The target is a bacterial glutathione peroxidase: MRSMFLLSAMAYLGTGLSAAASIHDFTVTSIQGKLAPLSEYQGKVVLVVNVASKCGFTPQYKGLEALYRKYQDQGFVVLGFPANNFKSQEPGTNEEIQAFCTRTYDVTFPMFSKISVVGEDKAPLYQYLTQTGGEIPWNFTKFLADRDGKVIARFGSKTTPDSPEVISAIEKALAH

The starting design is a 63-residue minibinder: MKTKAEVKKQYEKVYSEVTDEDTKEFIKESYNMYMESGNFYDEIYDLFFDYLNQLAKEDAARR

In silico complex, binder last:
């Protein structure tokens, strides 16, 4: 492919969503309702996960918390985004969701206000995350971003937080 | 769409293949949440049991 073709594609994308070069270009809302610029995570390796309270994968909260506690002092963080898009839905309020994950799974990593992660009302962050790999298929899909906020890996719902490929990717990202 | 009886039968098979107590408890908790969801479409059933079977395989590999 010629350089002009790549430049044309980049110029086209530069008029919209592709203007975002990393997750740091987005502002989201914390589960407590406070604006939370993701640029605050500059320098940290970030695992972005869409979560749900009443899903067969919900026990993955335990592994996500363990991962966070294991690596947080090295600059790792998990960001949990509740979503009701998938049919084992959680119609609960942000307050109910926060109480559930704190009480049931001792979650200490940052949680955010419920968003849409698929379809026409997909949140801007998830429009960005899914540009190259397509729509996520279910709850507990994981995106790993490096210290500069660039997405470097995607893991599906069945991939546990403590799996070798997740651990290896985190450790590699932390080394840089 | 799977029935509750079919889901339970498959769960019991996977549960019987695991020996690590922490893994057994995790699989049981996952199963209880899945049953509460009621979402037994074939695609979701396959995704869920791929997940449980992966946990069972990792348990077996650790022995």
């Amino acid at each position: 492919m010629r350089s002009m073709f790549l430049l044309s594609a980049m110029a086209y994308l530069g008029t919209g969503l592709s203007a975002a070069a990393s997750i740091h270009d987005f502002t989201v809302t914390s589960i407590q309702g406070k604006l939370a610029p993701l640029s605050e995570y500059q320098g940290k390796v970030v695992l972005v996960v869409n979560v749900a309270s009443k899903c067969g994968f919900t026990p993955q909260y335990k592994g996500l918390e363990a991962l966070y506690r294991k690596y947080q002092d090295q600059g790792f963080v998990v960001l949990g985004f509740p979503a009701n898009n998938f049919k084992s839905q959680e119609p609960g309020t942000n307050e109910e969701i926060q109480a559930f994950c704190t009480r049931t799974y001792d979650v200490t990593f940052p949680m955010f206000s419920k968003i849409s992660v698929v379809g026409e009302d997909k949140a801007p962050l998830y429009q960005y995350l899914t540009q190259t790999g397509g729509e996520i298929p279910w709850n507990f899909t994981k995106f790993l971003a490096d210290r500069d906020g660039k997405v470097i890996a995607r893991f599906g719902s069945k991939t546990t937080p403590d799996s070798p490929e997740v651990i290896s990717a985190i450790e590699k990202a932390l080394a840089h | 769409m799977k029935t509750k009886a079919e889901v339970k039968k498959q769960y019991e098979k996977v549960y019987s293949e695991v020996t690590d107590e922490d893994t057994k408890e995790f699989i049981k908790e996952s199963y209880n949440m899945y049953m509460e969801s009621g979402n037994f479409y074939d695609e979701i059933y396959d995704l869920f049991f791929d997940y449980l079977n992966q946990l069972a395989k990792e348990d077996a590999a650790r022995r």

The site on the target centers on the stretch from Ser53 to Gln60, together with Phe100, Tyr105 and Trp138. Its nonpolar side chains are accompanied by charged ones, including Lys54, Lys87, Lys158 and Asp162. The binder meets this surface with its second and third helices and the loop between them.

All structures and outcomes here come from computation, and none from measurement. Each round makes substitutions in the working design, meaning the best binder so far.

Round 1 combines Glu29Gln and Leu47Asn. In the binder's second helix, Glu29 lies against target Pro59 and Tyr105, with a hydrogen bond to that tyrosine and a salt bridge to target Lys62. Leu47, in the third helix, rests on target Trp138. The pair counts as a loss for predicted binding and is dropped. No reliable bound structure emerges, but removing a charge and making a nonpolar contact polar could each be costly.

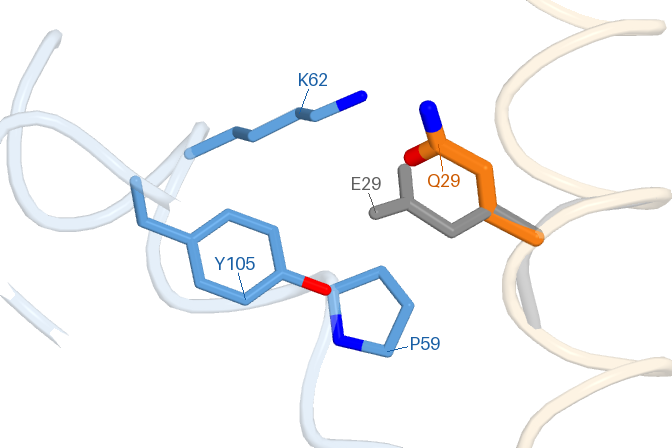
Glu29Gln is overlaid on the earlier pose near target Pro59, Lys62 and Tyr105, with the old side chain gray, the new one orange and target residues blue. In every panel, a dashed line is a polar contact in that particular model; some don't hold up in repeat predictions, and the text doesn't count them.

Round 2 pairs Glu29Arg, at the position that bridges to target Lys62, with Phe48Tyr, where a third-helix ring covers target Gly56. This variant is expected to bind less tightly than the working design. Its placement is uncertain. Arginine may repel the lysine, or the added hydroxyl may fit poorly against the target backbone.

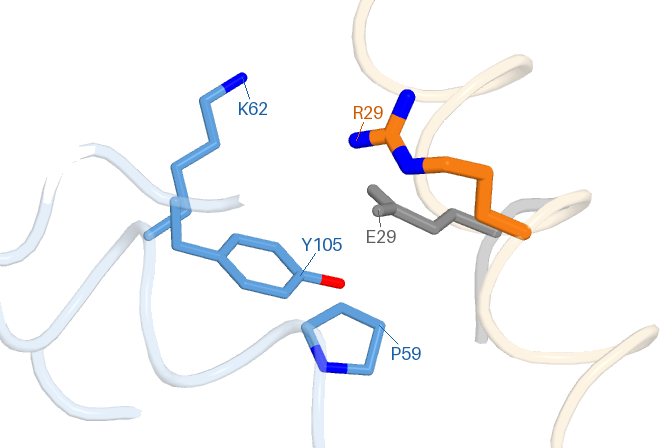
Glu29Arg is shown with target Pro59, Lys62 and Tyr105.

Round 3 makes the single substitution Ile44Leu, at a third-helix residue that leans on target Trp138. The change leaves the binder's predicted hold looser, and the new contacts cannot be assigned. Because the two side chains are alike in size and hydrophobicity, the position of the branch probably matters.

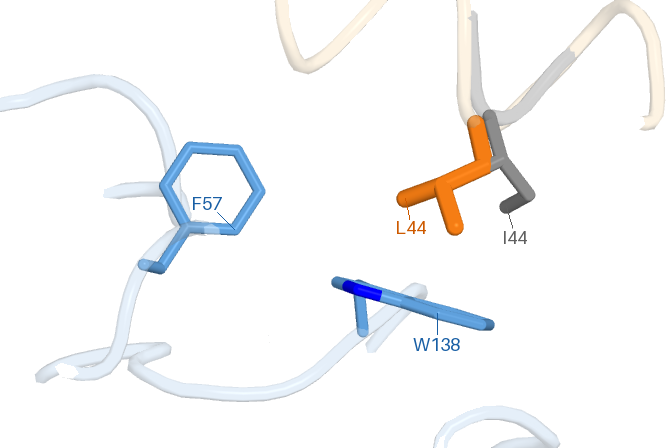
Ile44Leu is overlaid on the earlier pose beside target Phe57 and Trp138.

Round 4 joins Glu29Ala to Tyr51Phe. Binder Glu29 has its polar links to target Lys62 and Tyr105, while Tyr51 reaches from the third helix to target Phe57, Gln60, Lys158 and Thr160. The computed effect is to weaken binding. There is no dependable pose to inspect, though each substitution removes a polar group that may help seat its helix.

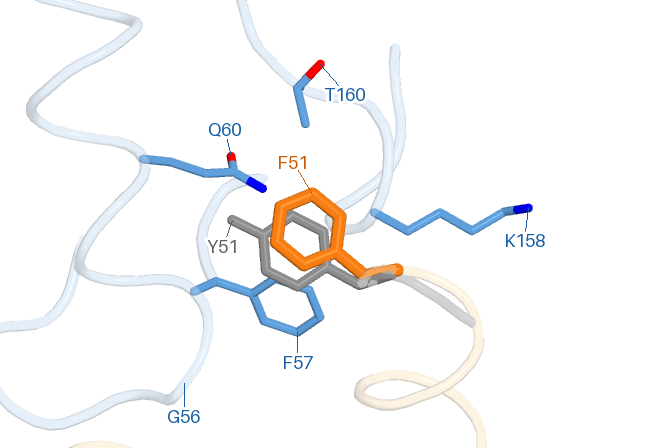
Tyr51Phe is overlaid on the earlier pose among target Phe57, Gln60, Lys158 and Thr160.

Round 5 introduces Tyr34Val in the second helix and Glu58Gly in the third. The old residues only graze target Gly56 and Thr160, respectively. Relative to the working design, the pair is predicted to disfavor complex formation. Such faint contacts do not explain the result, and the variant has no clear placement. Both new residues are relatively poor helix formers, which might contribute.

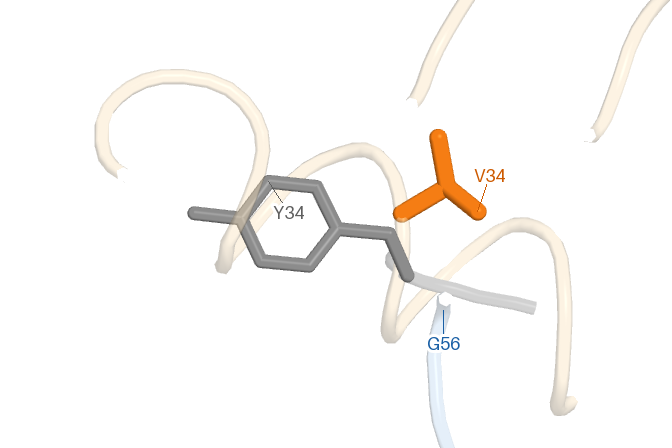
Tyr34Val is shown next to target Gly56.

Round 6 tries Glu29Asn with Phe48Trp, replacing the binder's partner for target Lys62 and Tyr105 and its ring over target Gly56. Predicted affinity worsens, so the starting sequence remains the working design. The bound geometry is unresolved. Asparagine is shorter than glutamate and uncharged, and tryptophan may be too bulky here.

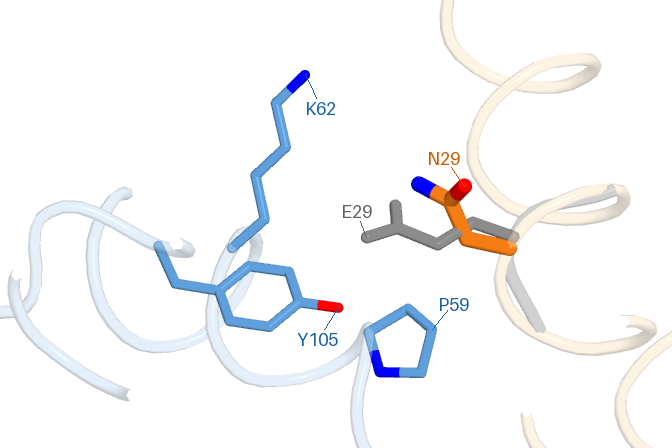
Glu29Asn is shown with target Pro59, Lys62 and Tyr105.

Round 7 combines Met33Phe and Asn39Asp. Met33, in the second helix, contacts target Lys54, Thr58 and Pro59, and the binder's loop residue Asn39 touches target Lys87. The pair counts as a large win for predicted binding and becomes the working design. Phe33 keeps target Thr58 and Pro59 and trades Lys54 for Phe100, while Asp39 touches target Lys87 and Trp138. The ring plausibly fills a nonpolar patch, and the carboxylate may suit the nearby lysine, but their contributions cannot be separated.

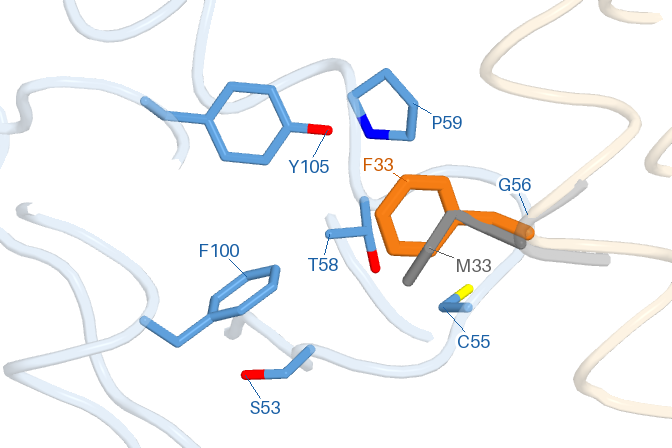
Met33Phe is shown among target Thr58, Pro59, Phe100 and Tyr105.

Round 8 makes Tyr34Ser and Asp39Asn. Binder Tyr34 brushes target Gly56, and Asp39 sits against target Lys87 and Trp138. The variant is expected to bind far less tightly than the working design. With no trustworthy pose, the lost loop charge and the lost aromatic bulk both remain possible causes.

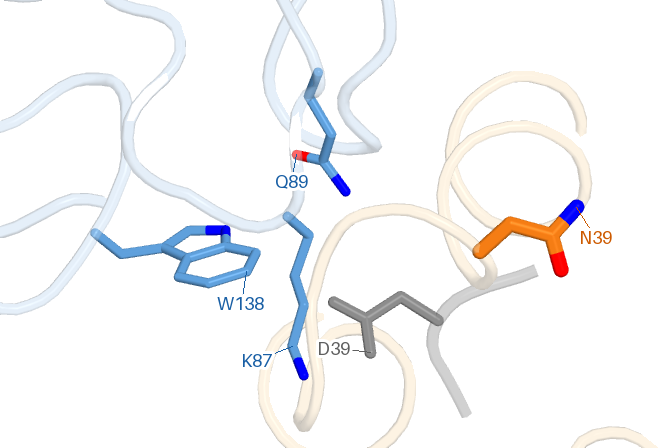
Asp39Asn is overlaid on the earlier pose near target Lys87, Gln89 and Trp138.

Round 9 couples the same loop substitution, Asp39Asn, to Phe26Trp, where a second-helix ring rests on target Pro59. Together they leave the modelled hold much looser, with no settled arrangement. The larger ring may crowd the proline. Asp39Asn has now appeared in two large losses, which suggests, without proving, that the charge matters.

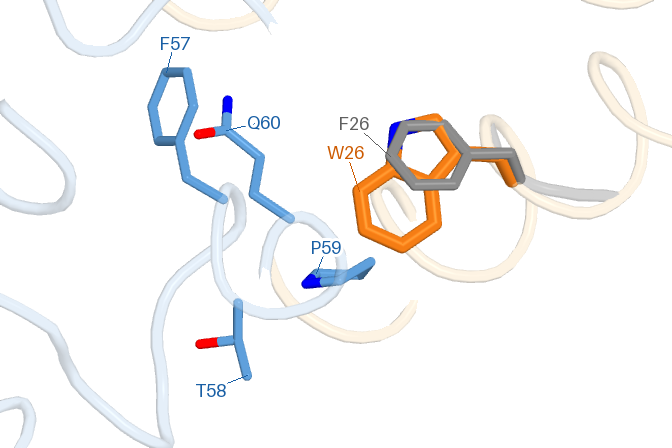
Phe26Trp is overlaid on the earlier pose beside target Phe57, Thr58, Pro59 and Gln60.

Round 10 tests Tyr51Met and Arg63Ile. Binder Tyr51 lies among target Phe57, Gln60, Lys158 and Thr160, whereas the terminal Arg63 has no consistent partner. The computed effect is to weaken binding greatly. The new contacts are unknown, but a flexible methionine may be a poor replacement for a broad ring. An effect from the terminal charge cannot be excluded.

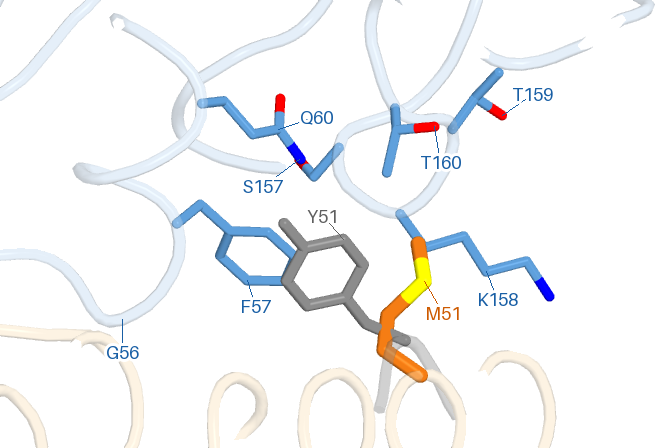
Tyr51Met is overlaid on the earlier pose among target Phe57, Gln60, Lys158 and Thr160.

Round 11 brings together Phe26Ser and Glu29Leu. Both old residues touch target Pro59, and Glu29 also hydrogen-bonds to target Tyr105. Relative to the working design, the pair is predicted to disfavor complex formation strongly. Although the binder cannot be placed reliably, serine would cover less of the proline, and a leucine side chain cannot make the hydrogen bond.

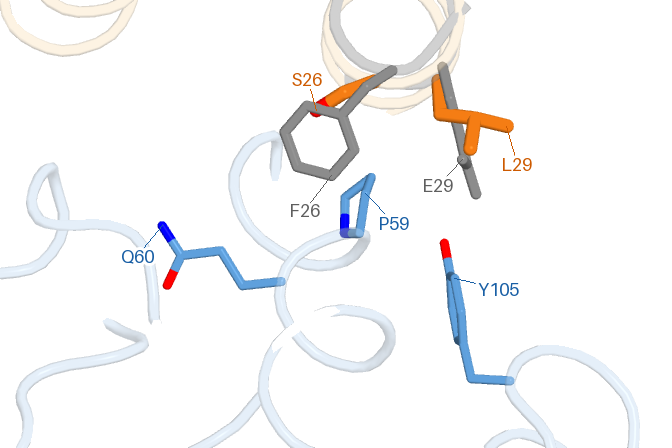
Phe26Ser and Glu29Leu are overlaid on the earlier pose near target Pro59, Gln60 and Tyr105.

Round 12 introduces Glu17Lys and Tyr41Glu. Glu17, in the binder's first helix, makes no lasting target contact, and Tyr41, in its loop, lies along target Lys87. Predicted affinity improves, and both substitutions are carried forward. Glu41 forms a salt bridge with that lysine, Lys17 still has no partner, and binder Tyr51 loses its packing against target Gln60. The new charge pair is the likelier explanation, though it is not tested alone.

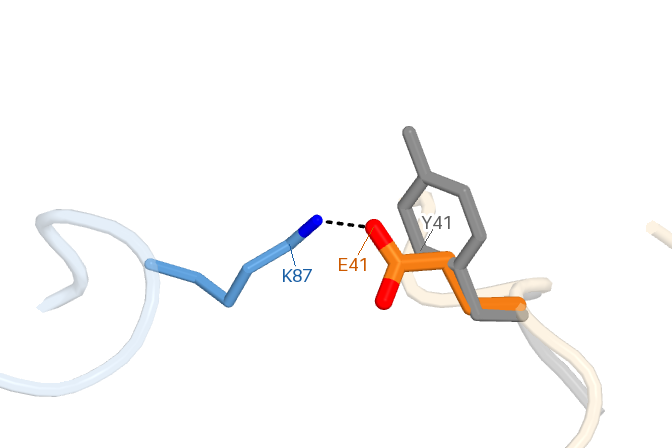
Tyr41Glu is shown with target Lys87.

Round 13 makes Asp39Lys. In the working design, this loop aspartate now hydrogen-bonds to target Gln89. The substitution counts as a heavy loss for predicted binding and yields no convincing pose. Lysine cannot accept a hydrogen bond and would bring positive charge near target Lys87. A preference for an acid here also fits the rounds involving asparagine.

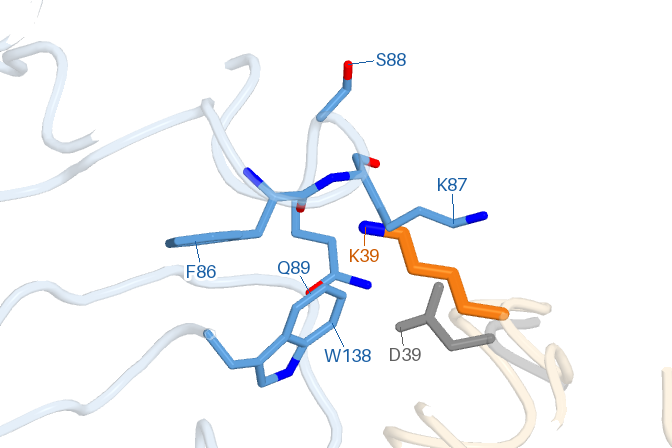
Asp39Lys is overlaid on the earlier pose near target Lys87, Gln89 and Trp138.

Round 14 pairs Phe33Leu with Leu47Gln. Binder Phe33 nestles among target Thr58, Pro59, Phe100 and Tyr105, and Leu47 contacts target Phe57 and Trp138. The variant is expected to bind far less tightly than the working design. Its geometry is uncertain, but two nonpolar contacts probably suffer, one through smaller size and the other through added polarity.

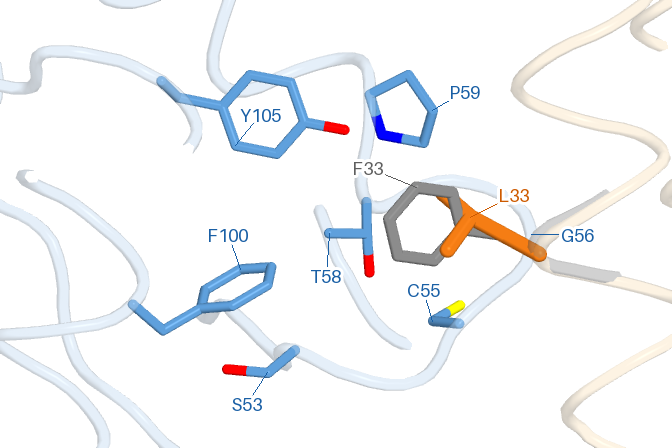
Phe33Leu is overlaid on the earlier pose among target Thr58, Pro59, Phe100 and Tyr105.

Round 15 combines Phe33Asn, at that same patch, with Asp50Glu, where a third-helix acid only just reaches target Lys158. The pair leaves the predicted hold looser and is not kept. Asn33 touches target Gly56 and Pro59, while Glu50 makes a salt bridge to Lys158. Binder Tyr51 exchanges a hydrogen bond to target Gln60 for packing, and binder Leu55 meets target Thr160. These additions may partly offset the lost aromatic contacts.

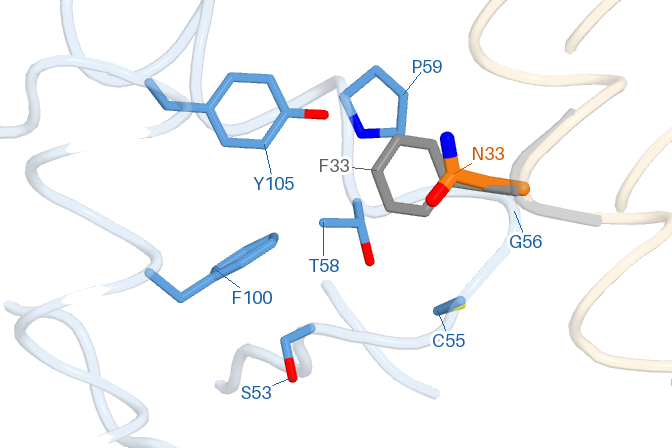
Phe33Asn is shown among target Gly56, Pro59, Phe100 and Tyr105.

Round 16 tests Ser37Leu at the end of the second helix, where serine lightly touches target Lys54 and Gln89. The computed effect is to weaken binding sharply. Leu37 presses against target Lys54 and Cys55, and the binder shifts. Its Glu29 and Asp39 lose their hydrogen bonds to target Tyr105 and Gln89, and its Ile44 leaves target Trp138. The larger side chain apparently finds room only by displacing other contacts.

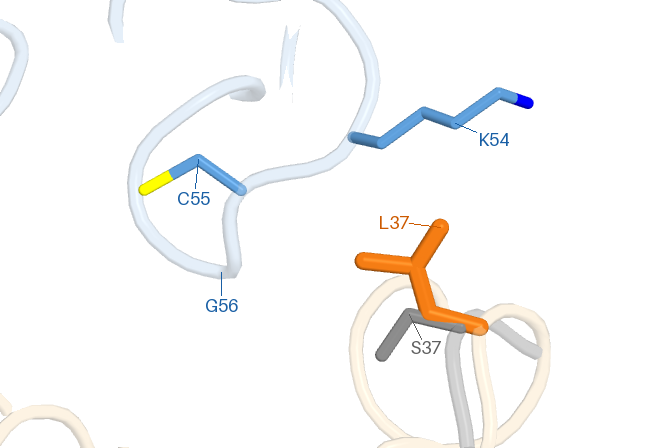
Ser37Leu is shown near target Lys54, Cys55 and Gly56, with the old binder overlaid on the new pose.

Round 17 makes Glu29Lys. The glutamate currently touches target Pro59, hydrogen-bonds to target Tyr105 and pairs with target Lys62. Relative to the working design, the substitution is predicted to disfavor complex formation strongly. Lys29 retains only a glancing contact with the proline. Loss of both polar links, perhaps with charge repulsion, is the likely cause, consistent with the losses in every other variant lacking this glutamate.

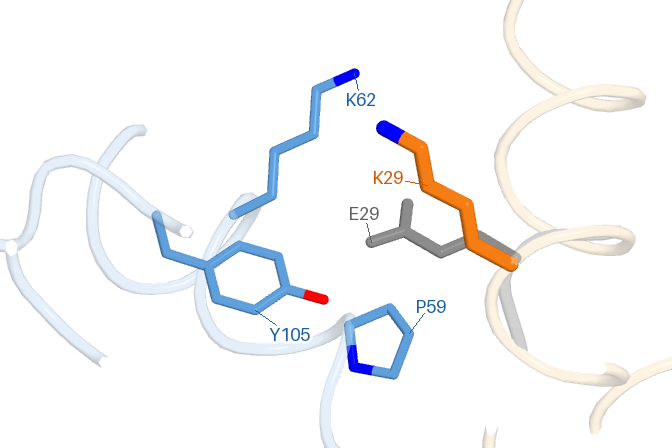
Glu29Lys is shown with target Pro59, Lys62 and Tyr105.

Round 18 introduces Glu58Arg late in the third helix, where the glutamate now has no persistent target contact. Predicted affinity improves greatly, and the variant becomes the working design. Arg58 hydrogen-bonds to target Thr160 and forms a salt bridge with target Asp162, while binder Asp50 gains a salt bridge to target Lys158. A long, positive side chain probably turns an unfavorable approach between acids into an anchor for the helix.

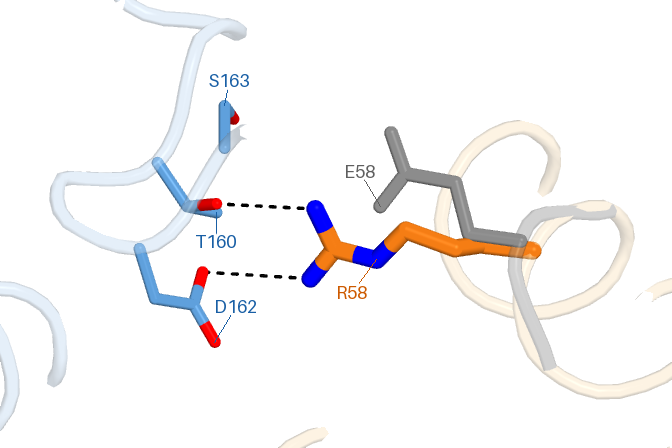
Glu58Arg is shown with target Thr160, Asp162 and Ser163.

Round 19 tries Phe33Tyr on the ring that contacts target Thr58, Pro59, Phe100 and Tyr105. The substitution counts as roughly neutral for predicted binding, so phenylalanine stays. Tyr33 preserves those contacts and adds contact with target Cys55 and a hydrogen bond to target Tyr105. The ring seems to do the work, and the new bond may merely repay the cost of taking a hydroxyl out of water.

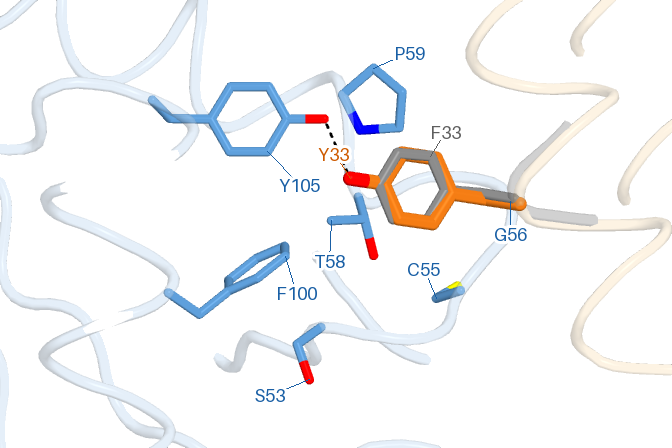
Phe33Tyr is shown among target Cys55, Thr58, Pro59, Phe100 and Tyr105.

The best design overall comes from round 18. It carries Glu17Lys, Met33Phe, Asn39Asp, Tyr41Glu and Glu58Arg, has a confidently modelled interface, and is predicted to bind far better than the starting design.

Its sequence is: MKTKAEVKKQYEKVYSKVTDEDTKEFIKESYNFYMESGDFEDEIYDLFFDYLNQLAKRDAARR

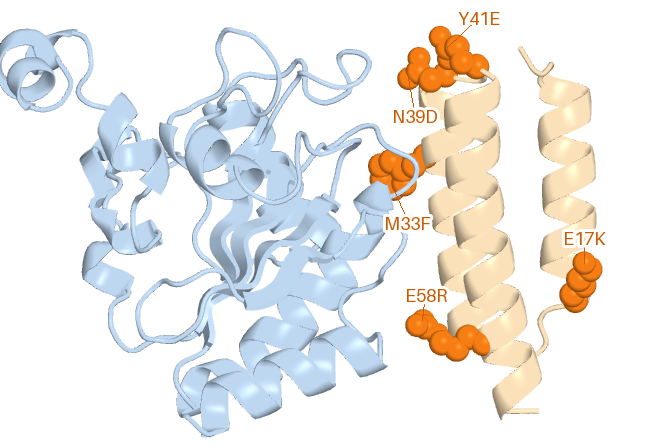
The whole final complex is shown with the target pale blue, the binder pale orange and the side chains that differ from the start as orange spheres.

Against this target, the predictions favor a closely fitted nonpolar center. Binder position 33 does best with an aromatic ring, phenylalanine or tyrosine, against target Thr58, Pro59, Phe100 and Tyr105, and position 44 prefers isoleucine to leucine beside target Trp138. Binder Phe26, Leu47, Phe48 and Tyr51 complete the packing and appear worth keeping, although each is changed only alongside another residue.

Around that center, the predictions favor complementary charges and hydrogen bonds. The clearest cases are binder Glu29 facing target Tyr105 and, in some models, Lys62; binder Asp39 near target Lys87 and Gln89; and binder Arg58 facing target Thr160 and Asp162. Acids at binder positions 41 and 50 pair with target Lys87 and Lys158, with less direct evidence for their value. The changes to avoid are positive charge at 29 or 39, a bulky residue such as leucine at 37, and, more tentatively, smaller or polar nonaromatic replacements in the nonpolar center.